# Designing a minibinder for a Sunxiuqinia sigma factor sensor

The target is the sensor of an ECF-type sigma factor from Sunxiuqinia.

Target sequence: MKRLILFFLTIATASGFLMAQPNKKHSEDWIQKIKAEKVAFLTQKLELTPGEAQKFWPVYNEFEEKRFEIHMKRREMEWETMDKLEGLNQEQLKKITVDFIGLFQKEADLMKDYNEKFFEVLPAKKVVMLYDMENDFRSHMLREYKDKQKDDKR

Starting binder: SVDVEKLSDDEAAEGALSYAAIASNADVSDDLFDVLKDVARELGKYVIVVLKRTKSKVSPRRKEKLKKAEPSDDKDELYNLIDDYRFALVLA

Here is the predicted structure of the unmutated complex.
């Protein structure tokens, strides 16, 4: 299902921790506002208690960071392969396909591991709701954008 | 609309991140698909400006492909373009 492919905007998380430029506070503040909106959205929709939220969010954030890294490796492999495709021999191409499939296996293994960790910090019903809600949050963001365009309040 | 080339570095980066956050790879309903195309188009404008202003790992050939790209009516092609824009921001 396409809903399991999750790209949160963690660009500042991945790149911003390197502190590449001195005056990056505006970008970090904006990313934190987006993260806070997601926290508020999921906390409300899952009806997380304060105790559940305190245990859940560190686990969820760790999962998201690791999944993002695996996806970035797949995109990097795709770009490098397509940029030099005509110069690769058959043995090189076969190895690339195996490595690419291996990255999908790593993502599946990660999801399996964190599924167990989610059950340790949330009731089973809320874990099921979590997987359903990720697609809802993305639609929520698009609908907010659409509504702002109608209000002309940019 | 906004002339992205005239934005400060911080404004361009913030805009790119904002549109990247809105540009979902989620399975969207048909009524939101045109909105997603508009968001992808705006995201592309900001990404190109950010790539011009930063020393990035994105190759010049890849930058040119991204500059010429247009959102597609094919869902899979649109999602791939959005992912390409997001990855370009990671490399920037």
């Amino acid at each position: 299902m396409k809903r399991l492919i999750l790209f949160f905007l963690t660009i500042a998380t991945a790149s911003g921790f390197l502190m590449a430029q001195p005056n990056k506070k505006h970008s970090e503040d904006w990313i934190q506002k987006i993260k806070a909106e997601k926290v508020a959205f999921l906390t409300q929709k899952l009806e997380l208690t304060p105790g559940e939220a305190q245990k859940f969010w560190p686990v969820y954030n760790e999962f998201e960071e690791k999944r993002f890294e695996i996806h970035m490796k797949r995109r990097e492999m795709e770009w490098e392969t397509m940029d030099k495709l005509e110069g690769l021999n058959q043995e090189q191409l076969k190895k690339i396909t195996v490595d690419f499939i291996g990255l999908f296996q790593k993502e599946a293994d990660l999801m399996k591991d964190y599924n167990e960790k989610f059950f340790e910090v949330l009731p089973a019903k809320k874990v099921v709701m979590l997987y359903d809600m990720e697609n809802d949050f993305r639609s929520h963001m698009l609908r907010e954008y659409k509504d702002k365009q109608k209000d002309d309040k940019r | 609309s906004v002339d992205v080339e005239k934005l400060s570095d911080d404004e361009a980066a913030e805009g790119a991140l904002s549109y990247a956050a809105i540009a979902s790879n989620a399975d969207v309903s048909d009524d939101l698909f045109d909105v997603l195309k508009d968001v992808a188009r705006e995201l592309g404008k900001y990404v190109i400006v950010v790539l011009k202003r930063t020393k990035s790992k994105v190759s010049p050939r890849r930058k040119e492909k991204l500059k010429k790209a247009e959102p597609s009516d094919d869902k899979d092609e649109l999602y791939n373009l959005i992912d390409d824009y997001r990855f370009a921001l990671v490399l920037a």

All structures and binding outcomes here are computed predictions, not laboratory measurements.

## Round 1: D76→Q + D84→S

Problem: The starting binder is our first reference. Its D76 forms a salt bridge with target K2, while D84 forms one with R75 and both packs against and hydrogen-bonds to W79. Will D76→Q + D84→S strengthen predicted binding?

Solution: No, predicted binding weakens, and the reference stays. The variant has no reliable placement on the target. Lost charge pairing is a plausible cause, though either change could be responsible.

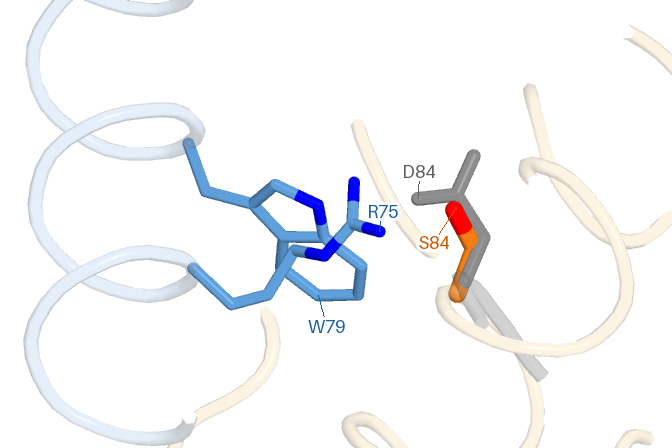
D84→S beside target R75 and W79, with the old side chain gray, the new one orange and target residues blue. Only one of the repeated predictions is pictured each time, with dashes for its possible hydrogen bonds; only those that persist from model to model count as bonds in the text.

## Round 2: F87→M + L89→I

Problem: Binder F87 rests against target M72, R75, E76 and W79, while L89 has no consistent contact. Is the predicted effect of F87→M + L89→I on affinity positive, negative or null?

Solution: Essentially null, so the reference stands. The binder shifts, but M87 keeps the same partners and I89 finds none. Methionine's long, flexible side chain apparently covers the patch much as the ring does.

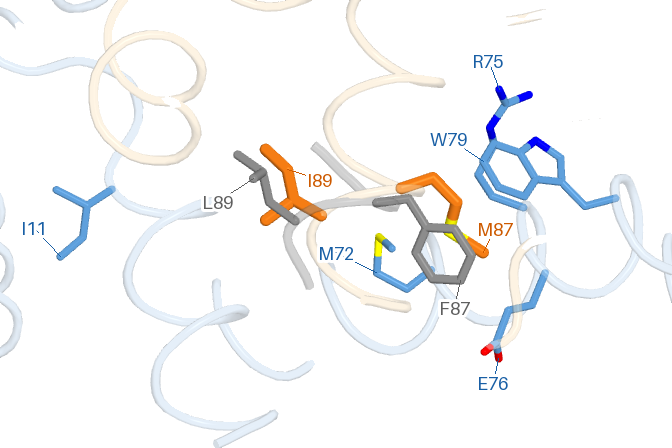
F87→M + L89→I with target I11, M72, R75, E76 and W79.

## Round 3: L32→D + V35→T

Problem: In the binder's second helix, L32 touches target S139, and V35 touches Y145 and K146. What do you predict L32→D + V35→T does to complex formation?

Solution: It is predicted to be favored, and this becomes the reference. D32 forms a salt bridge with K146, which also gains a backbone hydrogen bond from binder D31. T35 keeps valine's partners and adds L142. Polar side chains probably suit this charged edge better than hydrophobic ones.

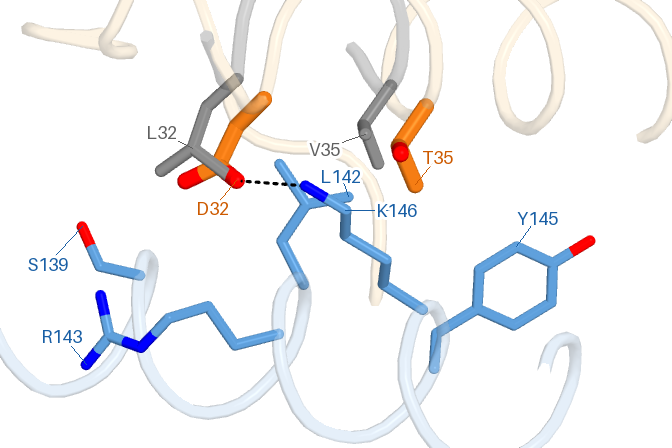
L32→D + V35→T with target S139, L142, R143, Y145 and K146.

## Round 4: L17→Q + R61→M

Problem: L17, in the binder's first helix, packs against target F17, Q21, S27, W30 and I31. R61, in the third, has no stable partner. What would you expect L17→Q + R61→M to do to binding strength?

Solution: It is predicted to strengthen binding, so both changes carry forward. Q17 lies against target D29 and W30, hydrogen-bonding to the W30 backbone, and M61 touches target D83. As the binder shifts, its E14 pairs with K33 and its A20 meets W30, while its own D83 lets go of H71 and R75. The gain may reflect a better seating of the first helix.

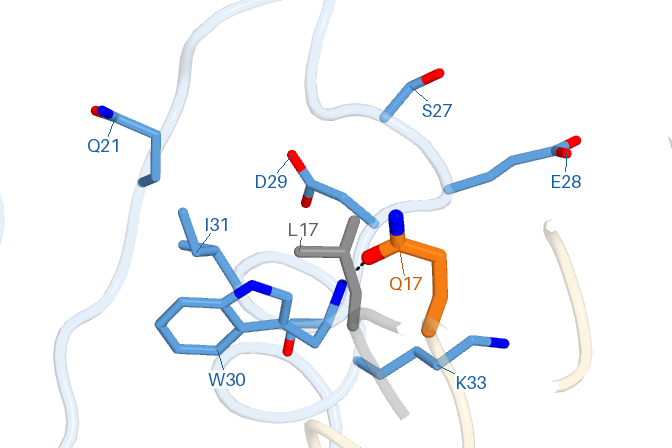
L17→Q with target Q21, S27, D29, W30, I31 and K33.

## Round 5: R62→A + D84→N

Problem: Binder R62 packs on target W79 and forms a salt bridge with target D83. Binder D84 still holds R75 and W79. How does R62→A + D84→N affect the computed favorability of binding?

Solution: It drops sharply, and the reference is kept. No convincing bound arrangement emerges. Alanine lacks arginine's reach and asparagine lacks aspartate's charge, so both sets of contacts around W79 probably suffer.

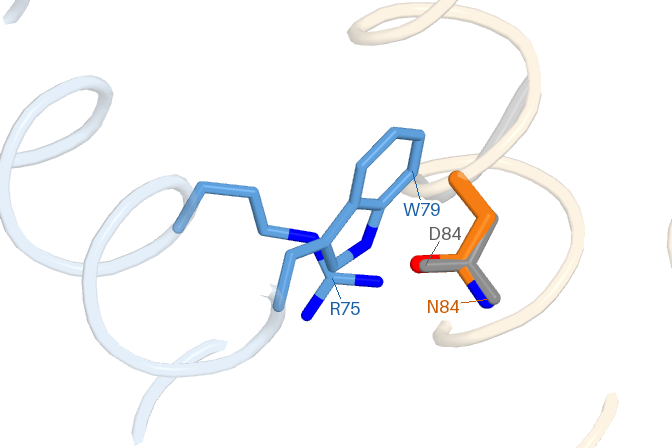
D84→N laid onto the reference pose, with target R75 and W79.

## Round 6: E14→P + L89→M

Problem: Binder E14 pairs with target K33 but also sits near the like-charged E28. Binder L89 now touches W30. Will E14→P + L89→M make the modelled binder engage more strongly?

Solution: No, far less strongly in the model, and neither change is kept. The binder adopts a different pose, in which neither new residue has a lasting contact. Proline cannot form the salt bridge and tends to disrupt helices, making it the likelier culprit.

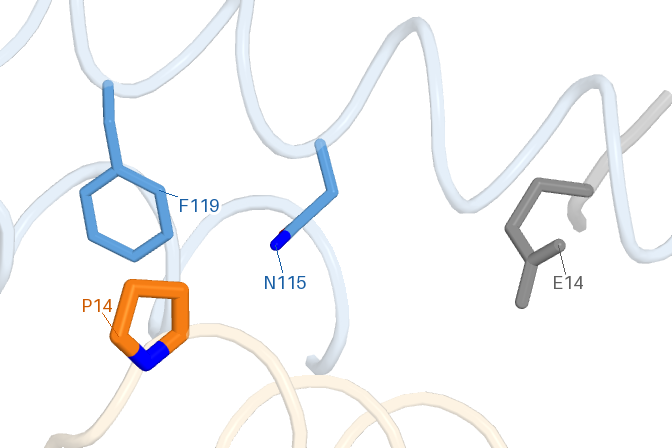
E14→P with the old binder laid onto the new pose, near target N115 and F119.

## Round 7: R86→W + V90→H

Problem: In the binder's fourth helix, R86 touches target W30, and V90 touches W30 and M72. Is the expected effect of R86→W + V90→H on affinity positive, negative or null?

Solution: Strongly negative in the prediction, so the reference holds. W86 moves to target Q21, and H90 sits against F68 and M72. Both leave W30, and the first helix loses its E14–K33 salt bridge and Q17's hydrogen bond. The bulky rings may push this part of the interface out of register.

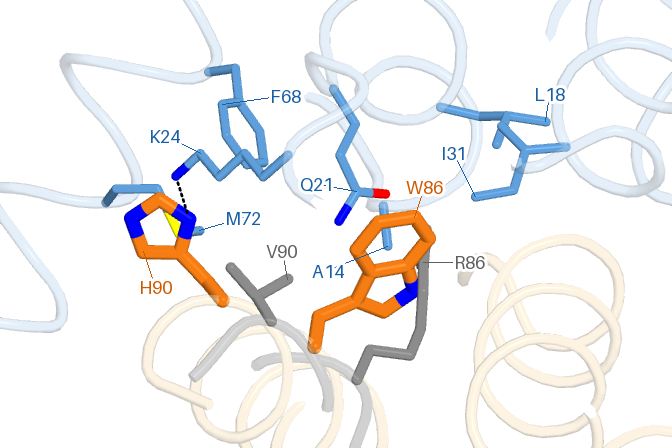
R86→W + V90→H with target residues including Q21, I31, F68 and M72.

## Round 8: V50→I + R62→Q

Problem: Binder V50 makes no regular target contact, while R62 engages target W79 and D83. What is the predicted outcome of V50→I + R62→Q for complex formation?

Solution: The model favors the complex, giving a new reference. I50 stays off the target. Q62 keeps the W79 packing and trades the salt bridge for a hydrogen bond to target D83. With a shift in pose, binder S59 also bonds to that aspartate and M61 reaches M82, although D84 loses its hydrogen bond to W79. Position 62 seems to need polar reach more than positive charge, but I50 could contribute indirectly.

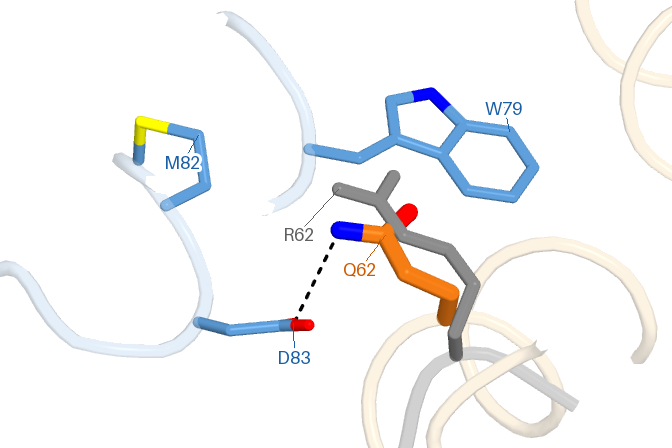
R62→Q with target W79, M82 and D83.

## Round 9: D32→R + F87→N

Problem: Binder D32 pairs with target K146, and F87 covers M72, R75, E76 and W79. What, if anything, would you expect D32→R + F87→N to do to binding?

Solution: It is predicted to weaken binding greatly, and the reference stays. The binder cannot be placed with confidence. Either change could explain this: arginine would face a positive lysine, and small, polar asparagine would leave a broad packing surface exposed.

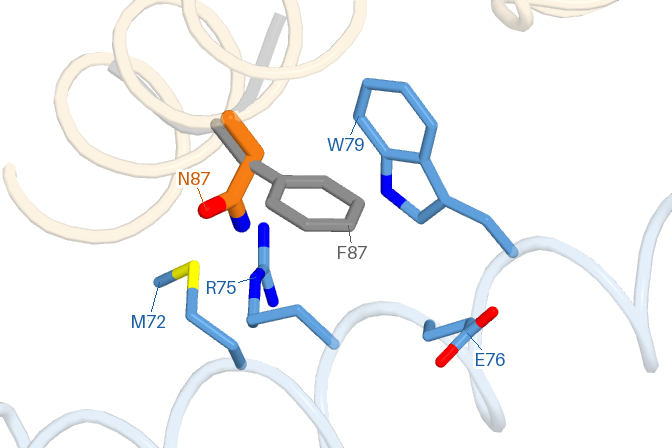
F87→N laid onto the reference pose, with target M72, R75, E76 and W79.

## Round 10: A13→L + Y19→H

Problem: In the binder's first helix, A13 has no persistent partner and Y19 packs against target Y145. How does the predicted favorability of binding respond to A13→L + Y19→H?

Solution: It goes down, so both changes are set aside. L13 finds no partner here. H19 still touches Y145, but binder D31, D32 and T35 all lose K146. The smaller ring may support this corner less well.

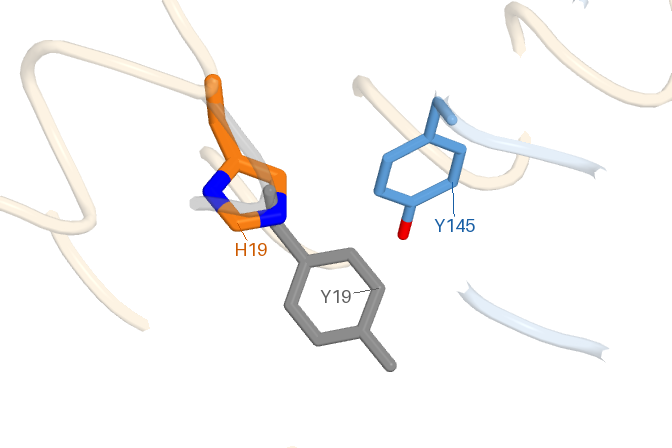
Y19→H with target Y145.

## Round 11: A20→V + A92→L

Problem: Binder A20 sits against target W30, and the terminal A92 has no steady contact. Will A20→V + A92→L tighten predicted binding?

Solution: No, predicted binding is much weaker, and the reference remains. V20 touches target F17 instead of W30, and L92 only grazes P22. The binder shifts, and D31 and D32 lose K146. A branched side chain may not fit where alanine's methyl group meets the tryptophan.

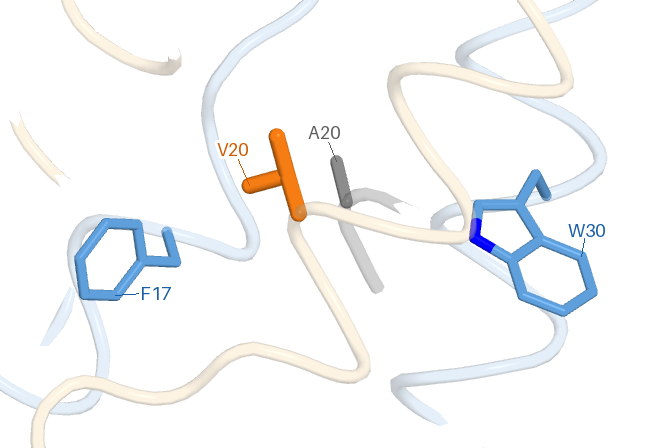
A20→V with target F17 and W30.

## Round 12: Q17→N + A20→T

Problem: Binder Q17 touches target D29 and hydrogen-bonds to the backbone of W30, the residue against which A20 packs. Is the computed effect of Q17→N + A20→T on affinity positive, negative or null?

Solution: The computed effect is very negative, and neither change survives. In a shifted pose, N17 touches W30 without the hydrogen bond and T20 has no stable contact. Threonine branches like valine, again suggesting crowding at position 20. Asparagine is also a poor helix former, so it may share the blame.

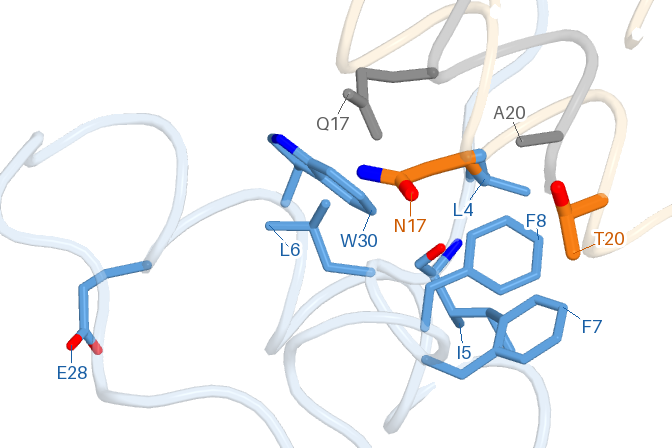
Q17→N + A20→T with target residues including E28 and W30.

## Round 13: T35→I + N80→D

Problem: Binder T35 packs against target L142, Y145 and K146, while N80 only brushes R75. What do you predict for complex formation with T35→I + N80→D?

Solution: It is predicted to be disfavored, leaving the reference in place. I35 keeps the same partners and D80 makes a backbone hydrogen bond with R75, but the binder shifts and D31 and D32 lose K146. The larger, nonpolar isoleucine may disturb that neighboring charge pair.

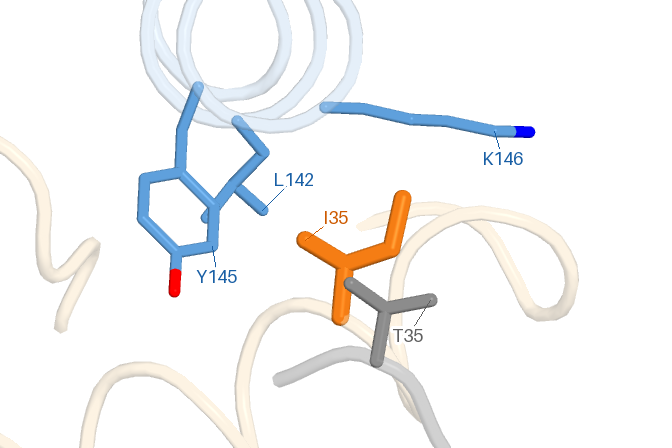
T35→I with target L142, Y145 and K146.

## Round 14: A13→L + Q17→A

Problem: Binder A13 lacks a consistent contact, and Q17 engages target D29 and the W30 backbone. What would you expect of binding strength after A13→L + Q17→A?

Solution: Binding is predicted to strengthen, and this becomes the reference. L13 now packs on target H26 and S27, A17 fits against D29, W30 and K33, and binder L89 gains a backbone hydrogen bond with S27. Glutamine's hydrogen bond is evidently dispensable. Since L13 found no partner in round 10, small, helix-friendly alanine may be what lets it reach the target.

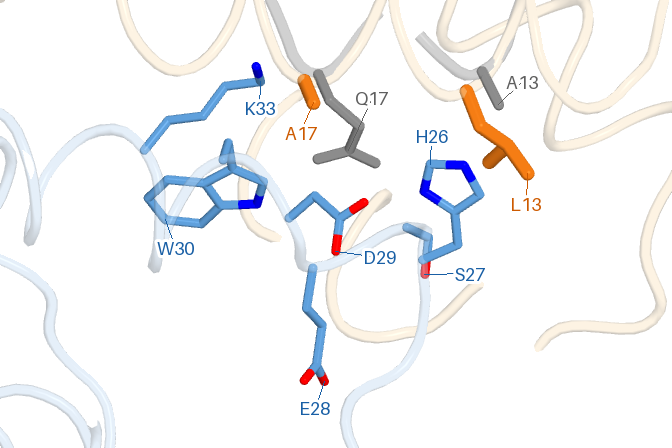
A13→L + Q17→A with target H26, S27, D29, W30 and K33.

## Round 15: A26→I + F87→L

Problem: A26, in a binder loop, touches target R138, and F87 spans M72, R75, E76 and W79. What happens to the modelled favorability of binding with A26→I + F87→L?

Solution: It falls steeply, so the reference is unchanged. I26 makes only glancing contact with N135 and R138, and binder S24 loses its hydrogen bond to the R138 backbone. L87 no longer reaches M72, which both phenylalanine and methionine do. Crowding in the loop, shorter reach at 87, or both could be responsible.

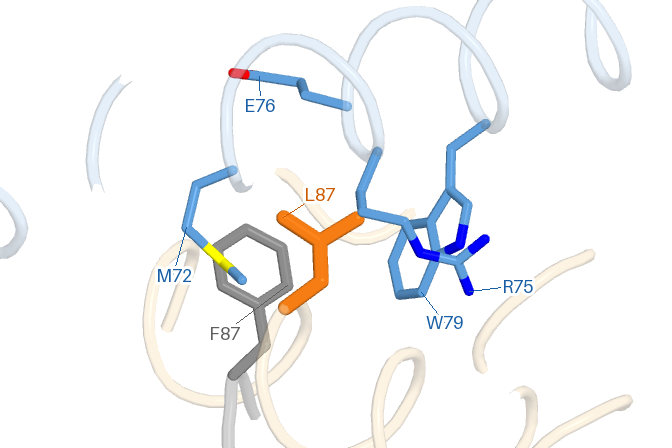
F87→L with target M72, R75, E76 and W79.

## The resulting design

The best design comes from round 14. It carries A13→L + L17→A + L32→D + V35→T + V50→I + R61→M + R62→Q and is predicted to bind far better than the starting binder, with a confidently modelled interface.

Final binder: SVDVEKLSDDEALEGAASYAAIASNADVSDDDFDTLKDVARELGKYVIVILKRTKSKVSPMQKEKLKKAEPSDDKDELYNLIDDYRFALVLA

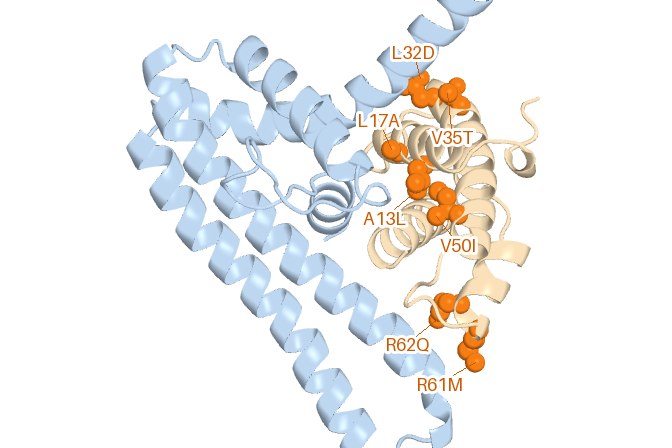
The final complex, with the target pale blue, the binder pale orange and the side chains that differ from the start as orange spheres.

## What this target wants

The changes come in pairs, so preferences at single positions are inferences.

Around target W30, the predictions favor alanines at binder positions 17 and 20, with L13 reaching H26 and S27, E14 pairing with K33, and R86 and L89 packing alongside. Designs with branching at 20, proline at 14 or rings at 86 and 90 fare poorly.

Along target M72, R75 and W79, they favor phenylalanine or methionine at binder position 87 over leucine or asparagine, and aspartate at 84 over neutral replacements. Position 62 appears to want a long polar side chain, such as glutamine, that reaches both W79 and target D83.

From target R138 to K146, they favor a small residue at binder position 26, tyrosine at 19 against Y145, threonine at 35 and aspartate at 32, which ends up pairing with both R143 and K146. They argue against a positive charge at 32 or extra bulk at 26 and 35, and losing the K146 salt bridge repeatedly accompanies weaker predicted binding.